# Substitutions in an antibody Fv against the antitoxin YefM

The surface covered on YefM, a type II antitoxin from Corynebacterium camporealensis, ran from the N-terminal strand across short helices and loops to the neighbouring strands. It mixed exposed backbone, glutamates and hydrophobic side chains. All structures and binding effects described here were computed, not measured in a laboratory.

Target sequence: MRTFTLAEASQTDLSDLVSYSEAGEVIALTRNGSTVAEIVPAAEMAQLRRTCKLLHDATLTLGRMATDSGARTELDDVITSLGLNRNELEAELNDELAER

Starting Fv: VH: QVQLPESGPRLVKPSETLSLTCSVSGESVSNPGLAWTWIRQHPGKGLEWIGNIYSNGLTSYSPSLKTRLTISIDTSKNQFYLRLNSATAADTAVYYCAREIRIQEGPLSRFYIMDVWGQGTTVTVSS VL: DIVMTQSPLSLPVTPGEPASISCRSSQSLLDTYGYNVLDWYLQKPGQSPQLLIYLASNRASGVPDRFSGSGSGTYFTLKISRVEAEDVGVYYCMQHLFEYDTFGQGTKVEIK

Here is the predicted structure of the unmutated complex.
């Protein structure tokens, strides 16, 4: 990450700020020592958006399981719709817990 | 194994251009997530950051040297260069090149660290 | 300008004893996500610098666990729990949060 004041950023070519982002730097823009904006890679932002949507959908599914007599079936439907396998997910979780 | 030998003239006359080459082996200078850095050390003094060039060609320069400084990269030769115009005796130093590698500490948290250094080359600016 | 100030500038040590070096930044090195963007380097006699600690507290590959970094914001410390003869040299802190990087003046560690 690199930090620029708004004055420094305004004296920097926009193409250079974009080039920092393409190099994988995150650019923080500051006003009075506080970060007020950031320049981030578009692909990384898209991945963050996809991850947030996945977590939101999974949370809704778990919530329905807690309030519904069919909760197990609904979780299996979500797992299948994401192209995943319940047994493989449980095995991965068990392996991660064992690595602790 | 990555190696970064520095090379160039050991003696530079005042007002001439100080020019150095860093020859990179064991890795391509164009690999993404890398940057290439020049540092110098004046006699009996500490380290001074000069500037760097990212694998995409973007440069960052020390404010005190920016008006005289050019850092460039040649991917076909796998080298990067330092040019410092209008040399003075104050530019007498050992010059190091270094590799910066990008590390990821989390989402939106990436940093470049200088993990490999060259052996250094002494440049004297004198009549 | 971002000024990095090290203390002490010279540190005579006895092998087997602890050592501590401080680094102060003229501005906070704490980024928005809670990372301190400060590294430590060692230059052994007659050698190039080598990375010891990155992001204030992480040891670089191959660095012995007797080296530790701590601190946040404007004040940072490098500690050697038990100094060995091979630890002599000049230690530098460096910030890389801002538009350009800045080294401290260096701390020379030498055997008494």
């Amino acid at each position: 990450m690199r930090t620029f004041t708004l004055a420094e950023a305004s004296q920097t070519d926009l193409s250079d700020l974009v080039s920092y982002s393409e190099a994988g730097e995150v650019i923080a823009l500051t006003r009075n020592g506080s970060t007020v904006a950031e320049i981030v890679p578009a692909a990384e932002m898209a991945q963050l958006r996809r991850t947030c949507k996945l977590l939101h959908d999974a949370t809704l599914t778990l919530g329905r399981m807690a309030t519904d007599s069919g909760a197990r079936t609904e979780l299996d439907d979500v797992i299948t719709s994401l192209g995943l396998n319940r047994n493989e997910l449980e095995a991965e979780l068990n392996d991660e817990l064992a690595e602790r | 194994q990555v190696q970064l030998p520095e090379s160039g003239p050991r003696l530079v006359k005042p007002s001439e251009t100080l020019s150095l080459t860093c020859s990179v082996s064991g890795e391509s200078v164009s690999n993404p997530g890398l940057a290439w850095t020049w540092i110098r050390q004046h006699p009996g003094k500490g380290l001074e950051w000069i500037g760097n060039i990212y694998s995409n060609g973007l440069t960052s320069y020390s404010p005190s040297l920016k008006t005289r400084l050019t850092i460039s990269i040649d991917t076909s030769k796998n080298q990067f260069y330092l040019r410092l115009n209008s040399a003075t005796a104050a530019d007498t130093a050992v010059y190091y090149c270094a590799r910066e590698i990008r590390i990821q500490e989390g989402p939106l948290s990436r940093f470049y660290i200088m993990d490999v250094w060259g052996q250094g080359t002494t440049v004297t600016v004198s009549s | 300008d971002i000024v990095m100030t090290q203390s002490p500038l010279s540190l005579p040590v006895t092998p087997g004893e602890p050592a501590s070096i401080s680094c102060r930044s003229s501005q906070s090195l704490l980024d928005t996500y809670g990372y301190n963007v400060l590294d430590w380097y060692l230059q052994k006699p007659g050698q190039s610098p080598q990375l010891l600690i990155y992001l204030a507290s992480n040891r670089a590959s191959g660095v012995p666990d007797r080296f530790s970094g701590s601190g946040s914001g404007t004040y940072f410390t490098l500690k050697i729990s038990r100094v060995e003869a091979e630890d002599v040299g000049v230690y530098y802190c460096m910030q890389h949060l801002f538009e350009y990087d800045t080294f401290g003046q260096g701390t020379k560690v030498e055997i008494k």

Numbering is sequential along each chain and follows no antibody scheme. Binder residues are marked VH or VL, and unmarked residues are the target's. Each mutant was compared with the parent, meaning the best design up to that point.

## VH Y112F

VH Tyr112, in CDR-H3, hydrogen-bonded to the Ala23 backbone and lay against Glu25. The predicted interaction was essentially unaffected by Y112F, and the parent was retained. Phenylalanine lost the hydrogen bond but rested on Gly24 and Glu25, suggesting that the hydroxyl was dispensable.

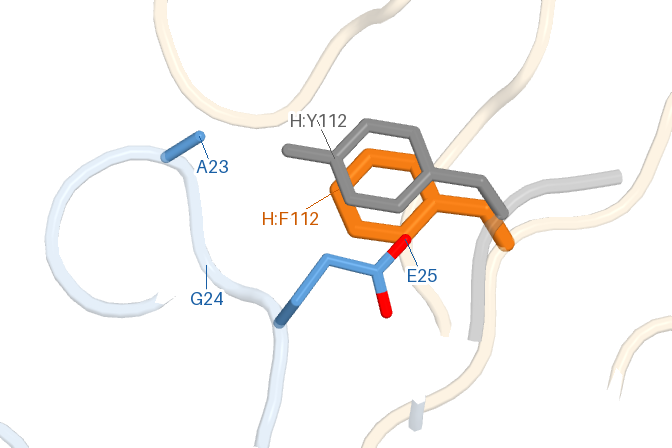
VH Y112F beside Ala23, Gly24 and Glu25, with the old side chain gray, the new one orange and target residues blue. Here and below, any dashes link polar atoms that lie close in one sampled model; some don't hold up in repeat predictions, and the text doesn't count them.

## VL Y33E

VL Tyr33, in CDR-L1, touched Met1 and Glu38 and hydrogen-bonded to the latter. In silico, the mutant's affinity declined, and it was dropped. It could not be placed reliably on the target, but removing a ring and bringing a carboxylate near Glu38 were both plausible costs.

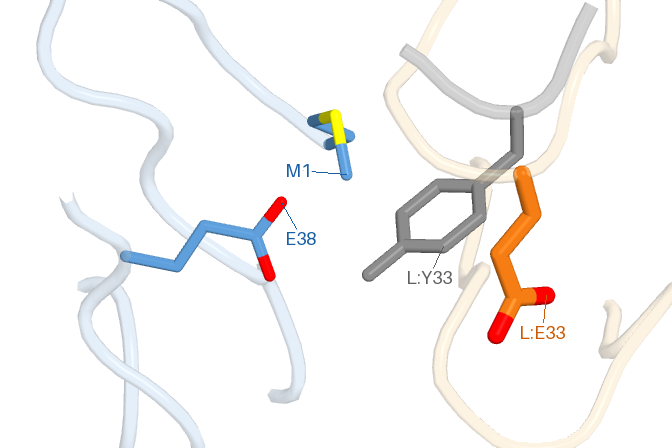
VL Y33E with Met1 and Glu38.

## VL Y100P

VL Tyr100, in CDR-L3, only grazed Arg2. Relative to the parent, Y100P was predicted to bind worse and was set aside. Its pose was uncertain. So little contact was at stake that proline more likely disturbed the loop, whose other residues held the N-terminal strand.

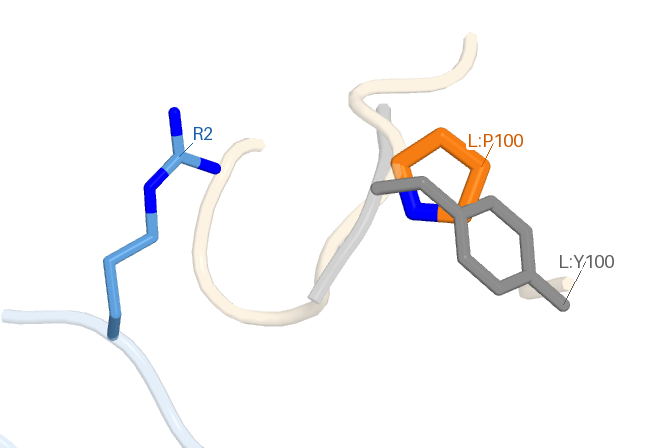
VL Y100P near Arg2.

## VH L58P

VH Leu58, in CDR-H2, lay across Asp16, Ser19 and Tyr20. Following L58P, the target was predicted to be bound about as well as before, so the parent stood. Proline still touched Ser19 and Tyr20, and a hydrogen bond to Tyr20 came from the VH Thr59 backbone instead of VH Ser60. Leucine's reach to Asp16 appeared unnecessary.

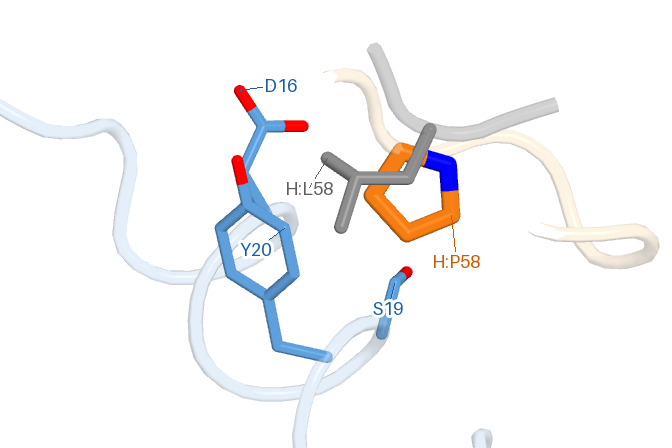
VH L58P with Asp16, Ser19 and Tyr20.

## VL E99R

VL Glu99, in CDR-L3, rested on Phe4, close to the like charge of Glu8. We expected the mutant to bind more strongly, and it became the parent. Arginine kept the Phe4 contact and formed a salt bridge with Glu8, probably turning a repulsion into an attraction.

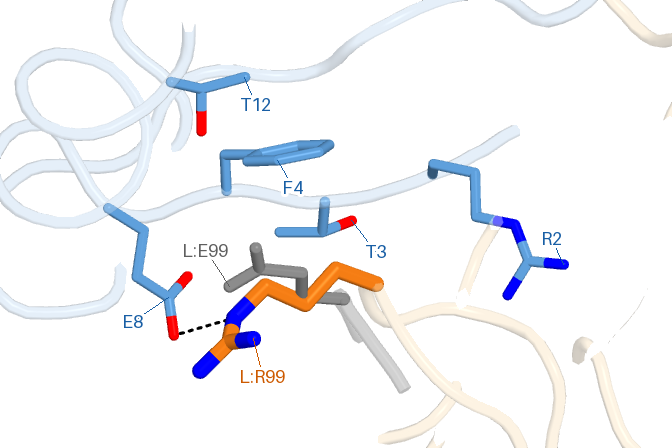
VL E99R among Arg2, Thr3, Phe4, Glu8 and Thr12.

## VH Y112D

This substitution put aspartate in place of the tyrosine that met the Ala23 backbone and Glu25. The computed effect on affinity was detrimental, and it was not kept. Aspartate lost those contacts and sat near Glu25's negative charge, although VH Arg102 gained a salt bridge there. Since phenylalanine had been tolerated, the missing ring or the added charge was the likely cause.

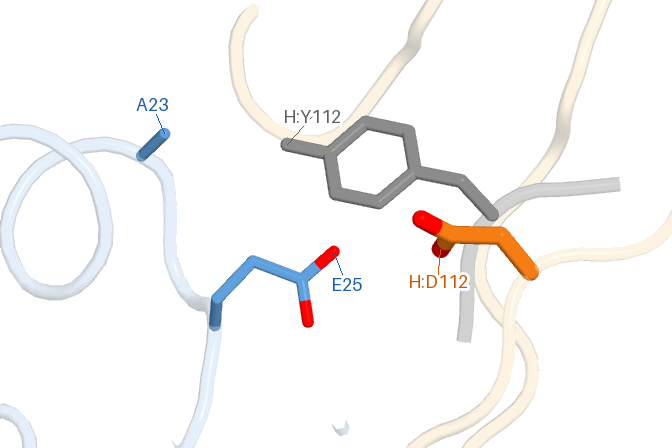
VH Y112D with Ala23 and Glu25.

## VH N56T

VH Asn56, in CDR-H2, hydrogen-bonded to the Ser19 backbone. The modelled interaction suffered with N56T, leaving the parent in place. Threonine touched Ala23 but lacked the hydrogen bond, perhaps because its shorter, branched side chain could not reach as the amide had.

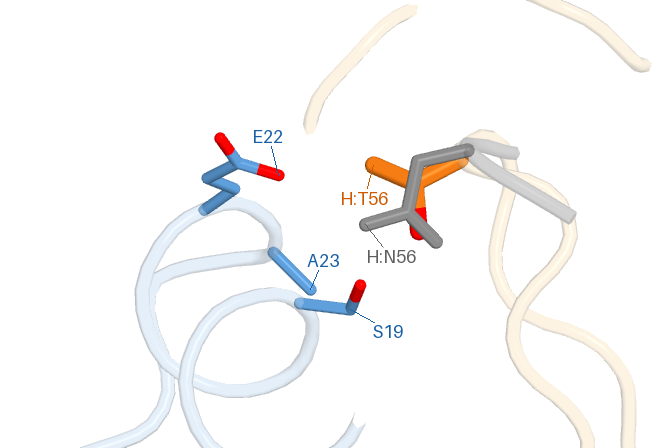
VH N56T with Ser19, Glu22 and Ala23.

## VL Y33F

This substitution removed only the hydroxyl from the tyrosine that contacted Met1 and Glu38. Computed affinity fell below the parent's, and the mutant was discarded. Phenylalanine stayed against Met1 but no longer engaged Glu38. Unlike at VH position 112, the hydroxyl seemed to matter, plausibly because it bonded to a charged partner.

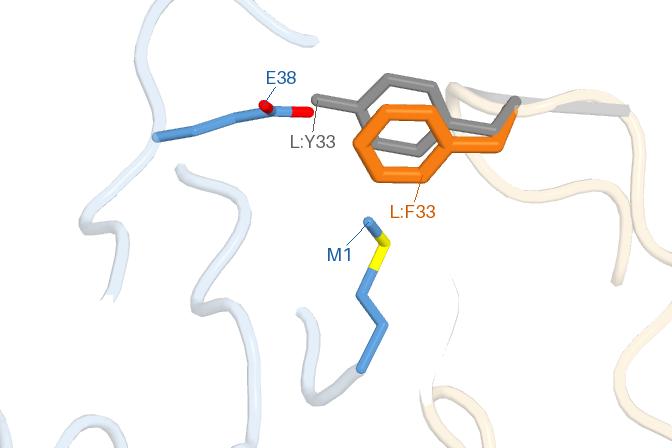
VL Y33F with Met1 and Glu38.

## VH N52R and VL Y100F

VH Asn52, in CDR-H2, and VL Tyr100 each made only marginal contact with Arg2. The double mutant was predicted to bind better than the parent and replaced it. The contacts did not explain why: VH Arg52 sat near Arg2's like charge, and VL Phe100 had no consistent partner. The VL His96 backbone gained a hydrogen bond to Arg2, while VH Tyr54 lost its own. Neither substitution could be credited alone.

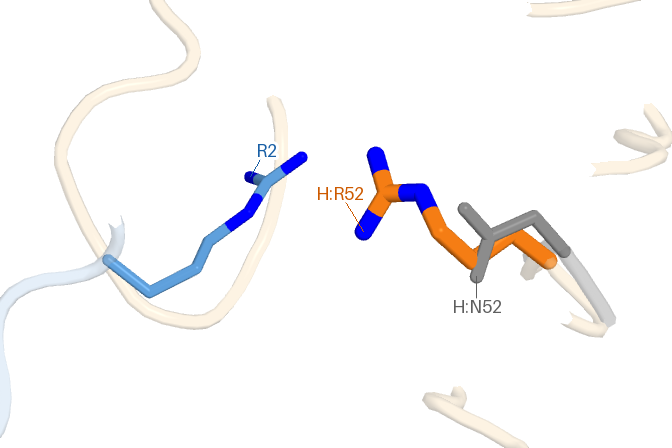
VH N52R near Arg2.

## VH L58R and VL D31G

VH Leu58 covered Asp16, Ser19 and Tyr20, while VL Asp31, in CDR-L1, brushed Met1. Following these substitutions, the target was predicted to be bound far more weakly, and both were dropped. No dependable pose emerged. Arginine may have crowded the helix, or glycine may have loosened CDR-L1.

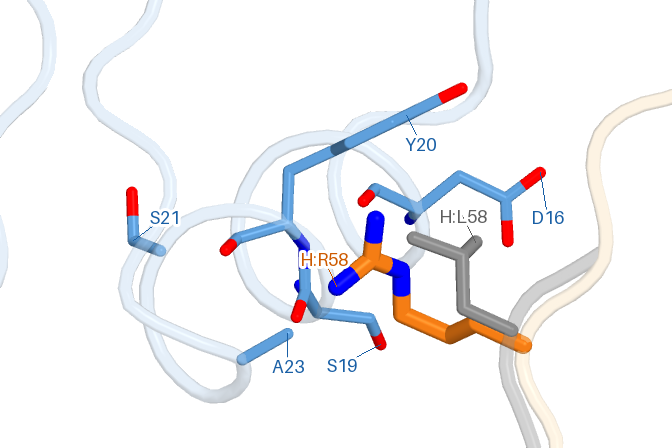
VH L58R, laid onto the parent's pose, with Asp16, Ser19, Tyr20, Ser21 and Ala23.

## VH L58A and VH L108R

VH Leu58 again faced Asp16, Ser19 and Tyr20. VH Leu108, in CDR-H3, lay against Val26, Val40, Glu44 and Leu48, with its backbone bonded to Glu44. Expected binding was stronger than the parent's, and both substitutions were carried forward.

VH Ala58 retained contact with Ser19 and Tyr20. VH Arg108 gave up Val40 and Leu48 but formed salt bridges with Glu38 and Glu44 and a hydrogen bond to the Ile39 backbone. Charge pairing was an attractive explanation, though neither substitution was tested alone.

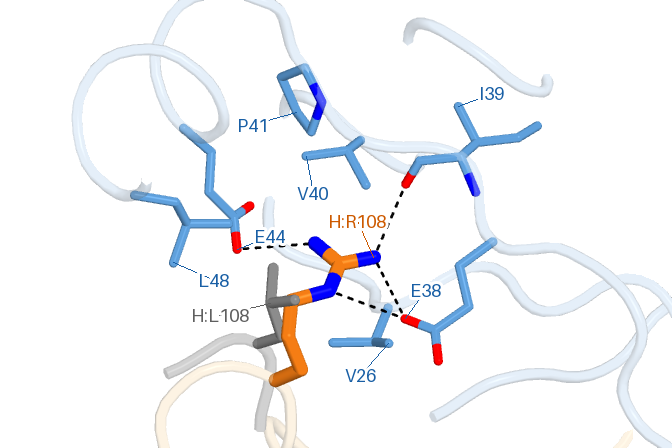
VH L108R among Val26, Glu38, Ile39, Val40, Glu44 and Leu48.

## VH Y54V

VH Tyr54, in CDR-H2, spanned Tyr20, Ala23 and Glu25 and hydrogen-bonded to Glu25. The predicted effect of Y54V on affinity was severely detrimental, so tyrosine stayed. The mutant's placement was unreliable. Valine had no hydroxyl and was presumably too small to cover this patch.

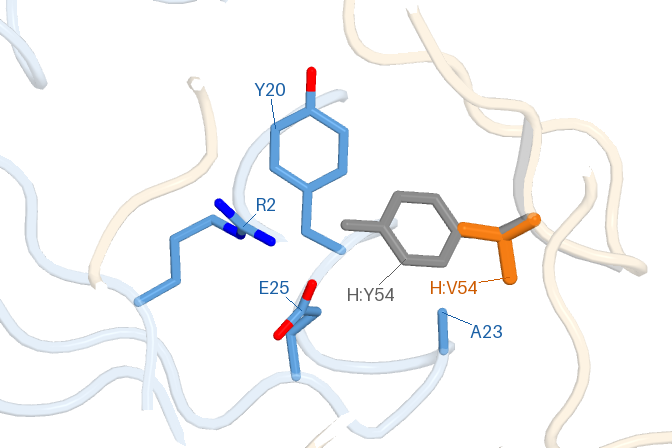
VH Y54V, laid onto the parent's pose, with Arg2, Tyr20, Ala23 and Glu25.

## VL L97H

VL Leu97, in CDR-L3, touched Met1 and Thr3, and its backbone hydrogen-bonded to Thr3. The computed interaction benefited from L97H, which entered the parent. Histidine preserved the Thr3 bonds and Met1 contact and added a hydrogen bond to the Met1 backbone. VL Asp31 gained one there too, while VH Arg110 lost its own. A polar ring seemed to suit the exposed N-terminus.

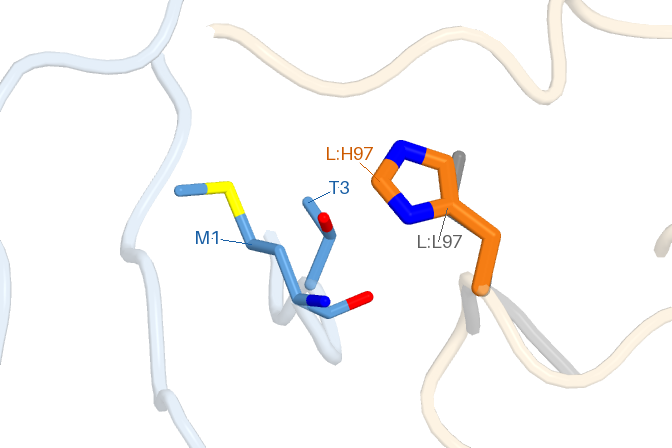
VL L97H with Met1 and Thr3.

## VH N56Q and VL Y33K

VH Asn56 bonded to the Ser19 backbone, and VL Tyr33 engaged Met1 and Glu38. In silico, the double mutant's affinity fell sharply, and it was abandoned. Its pose was too uncertain to interpret, and the cost could not be divided between the sites. Earlier mutants suggested that both depended on precise hydrogen-bond geometry, which a longer amide or a flexible lysine might miss.

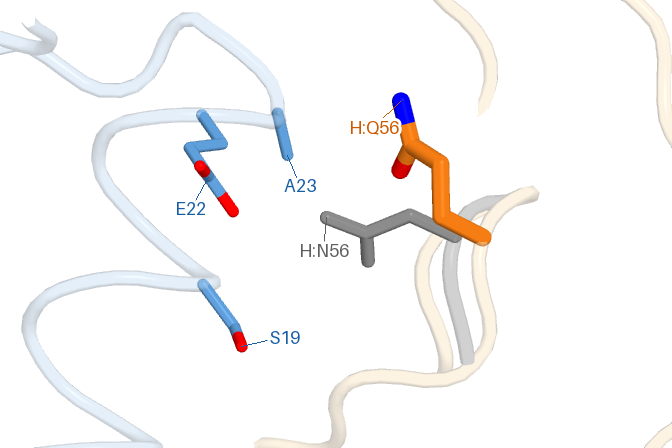
VH N56Q, laid onto the parent's pose, with Ser19, Glu22 and Ala23.

## VL R99E

In this parent, VL Arg99 lay against Phe4 and Glu8, hydrogen-bonded to Thr12 and paired its backbone with Thr3. The reversion was predicted to bind far worse, so arginine remained. Glutamate kept only the Phe4 contact, and VL Asp31 and VL His97 lost their bonds to Met1. Like E99R, this suggested that the pocket beside Glu8 preferred a long, positive side chain.

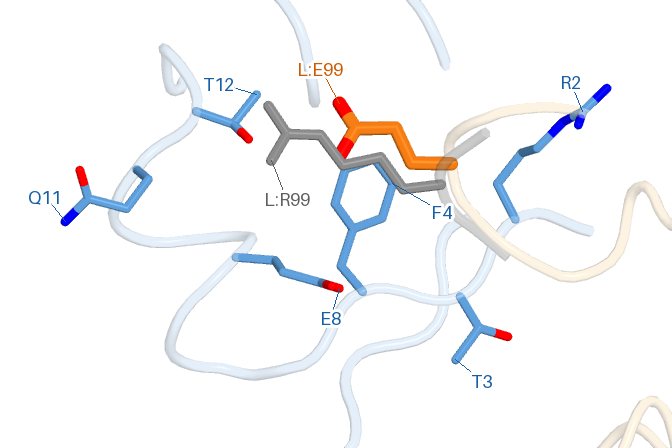
VL R99E among Arg2, Thr3, Phe4, Glu8, Gln11 and Thr12.

## VH S60A

VH Ser60, in CDR-H2, had only a glancing contact with Tyr20 by this stage. Following S60A, the target was predicted to be bound about equally well, and the parent was kept. Alanine was just as peripheral, and the substitution probably mattered little because the serine's original hydrogen bond had already gone.

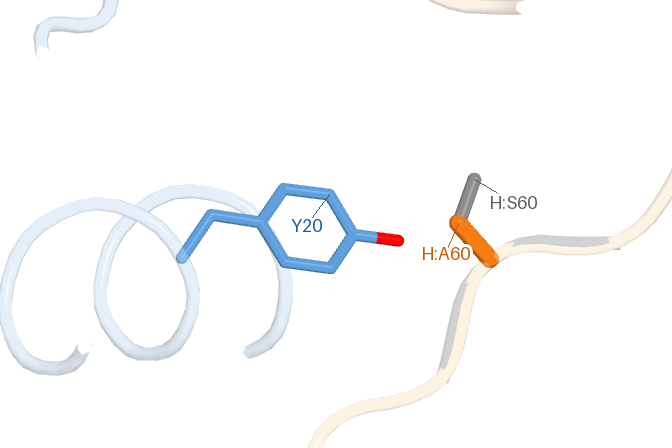
VH S60A beside Tyr20, with the parent laid onto the mutant's pose.

## The best design and what YefM favored

The best design combined VH N52R, L58A and L108R with VL L97H, E99R and Y100F. It was predicted to bind far better than the starting Fv, and its interface was modelled with confidence.

Final Fv: VH: QVQLPESGPRLVKPSETLSLTCSVSGESVSNPGLAWTWIRQHPGKGLEWIGRIYSNGATSYSPSLKTRLTISIDTSKNQFYLRLNSATAADTAVYYCAREIRIQEGPRSRFYIMDVWGQGTTVTVSS VL: DIVMTQSPLSLPVTPGEPASISCRSSQSLLDTYGYNVLDWYLQKPGQSPQLLIYLASNRASGVPDRFSGSGSGTYFTLKISRVEAEDVGVYYCMQHHFRFDTFGQGTKVEIK

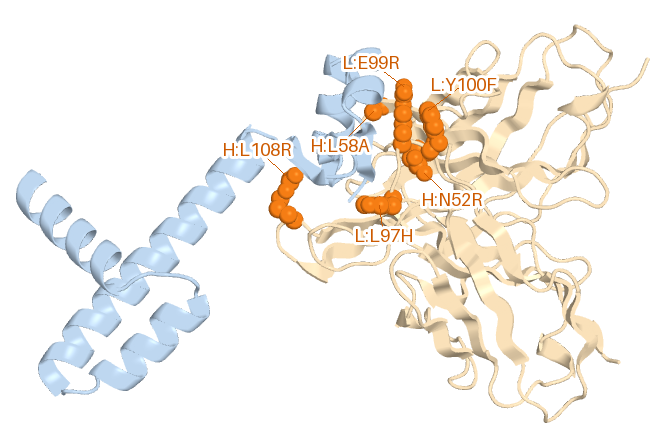
The final complex, with the target pale blue, the binder pale orange and side chains that differ from the start as orange spheres.

The predictions favored positive charge facing the target's glutamates: arginine at VL 99 beside Glu8 and, with less direct evidence, at VH 108 between Glu38 and Glu44. They favored tyrosine at VH 54 against Tyr20, Ala23 and Glu25, and at VL 33 with its hydroxyl on Glu38. At VH 112, either tyrosine or phenylalanine served.

Exposed target backbone was best met by well-placed polar groups, with VH Asn56 at Ser19 and VL His97 at Met1. VH Arg102, VH Arg110 and VL Asp101 also carried the modelled interface but were never varied. VH 58 and VH 60 accommodated compact side chains.

The predictions argued against acidic residues facing Glu8, Glu25 or Glu38, against shrinking VH Tyr54 or removing the hydroxyl of VL Tyr33, and against threonine at VH 56 or proline at VL 100.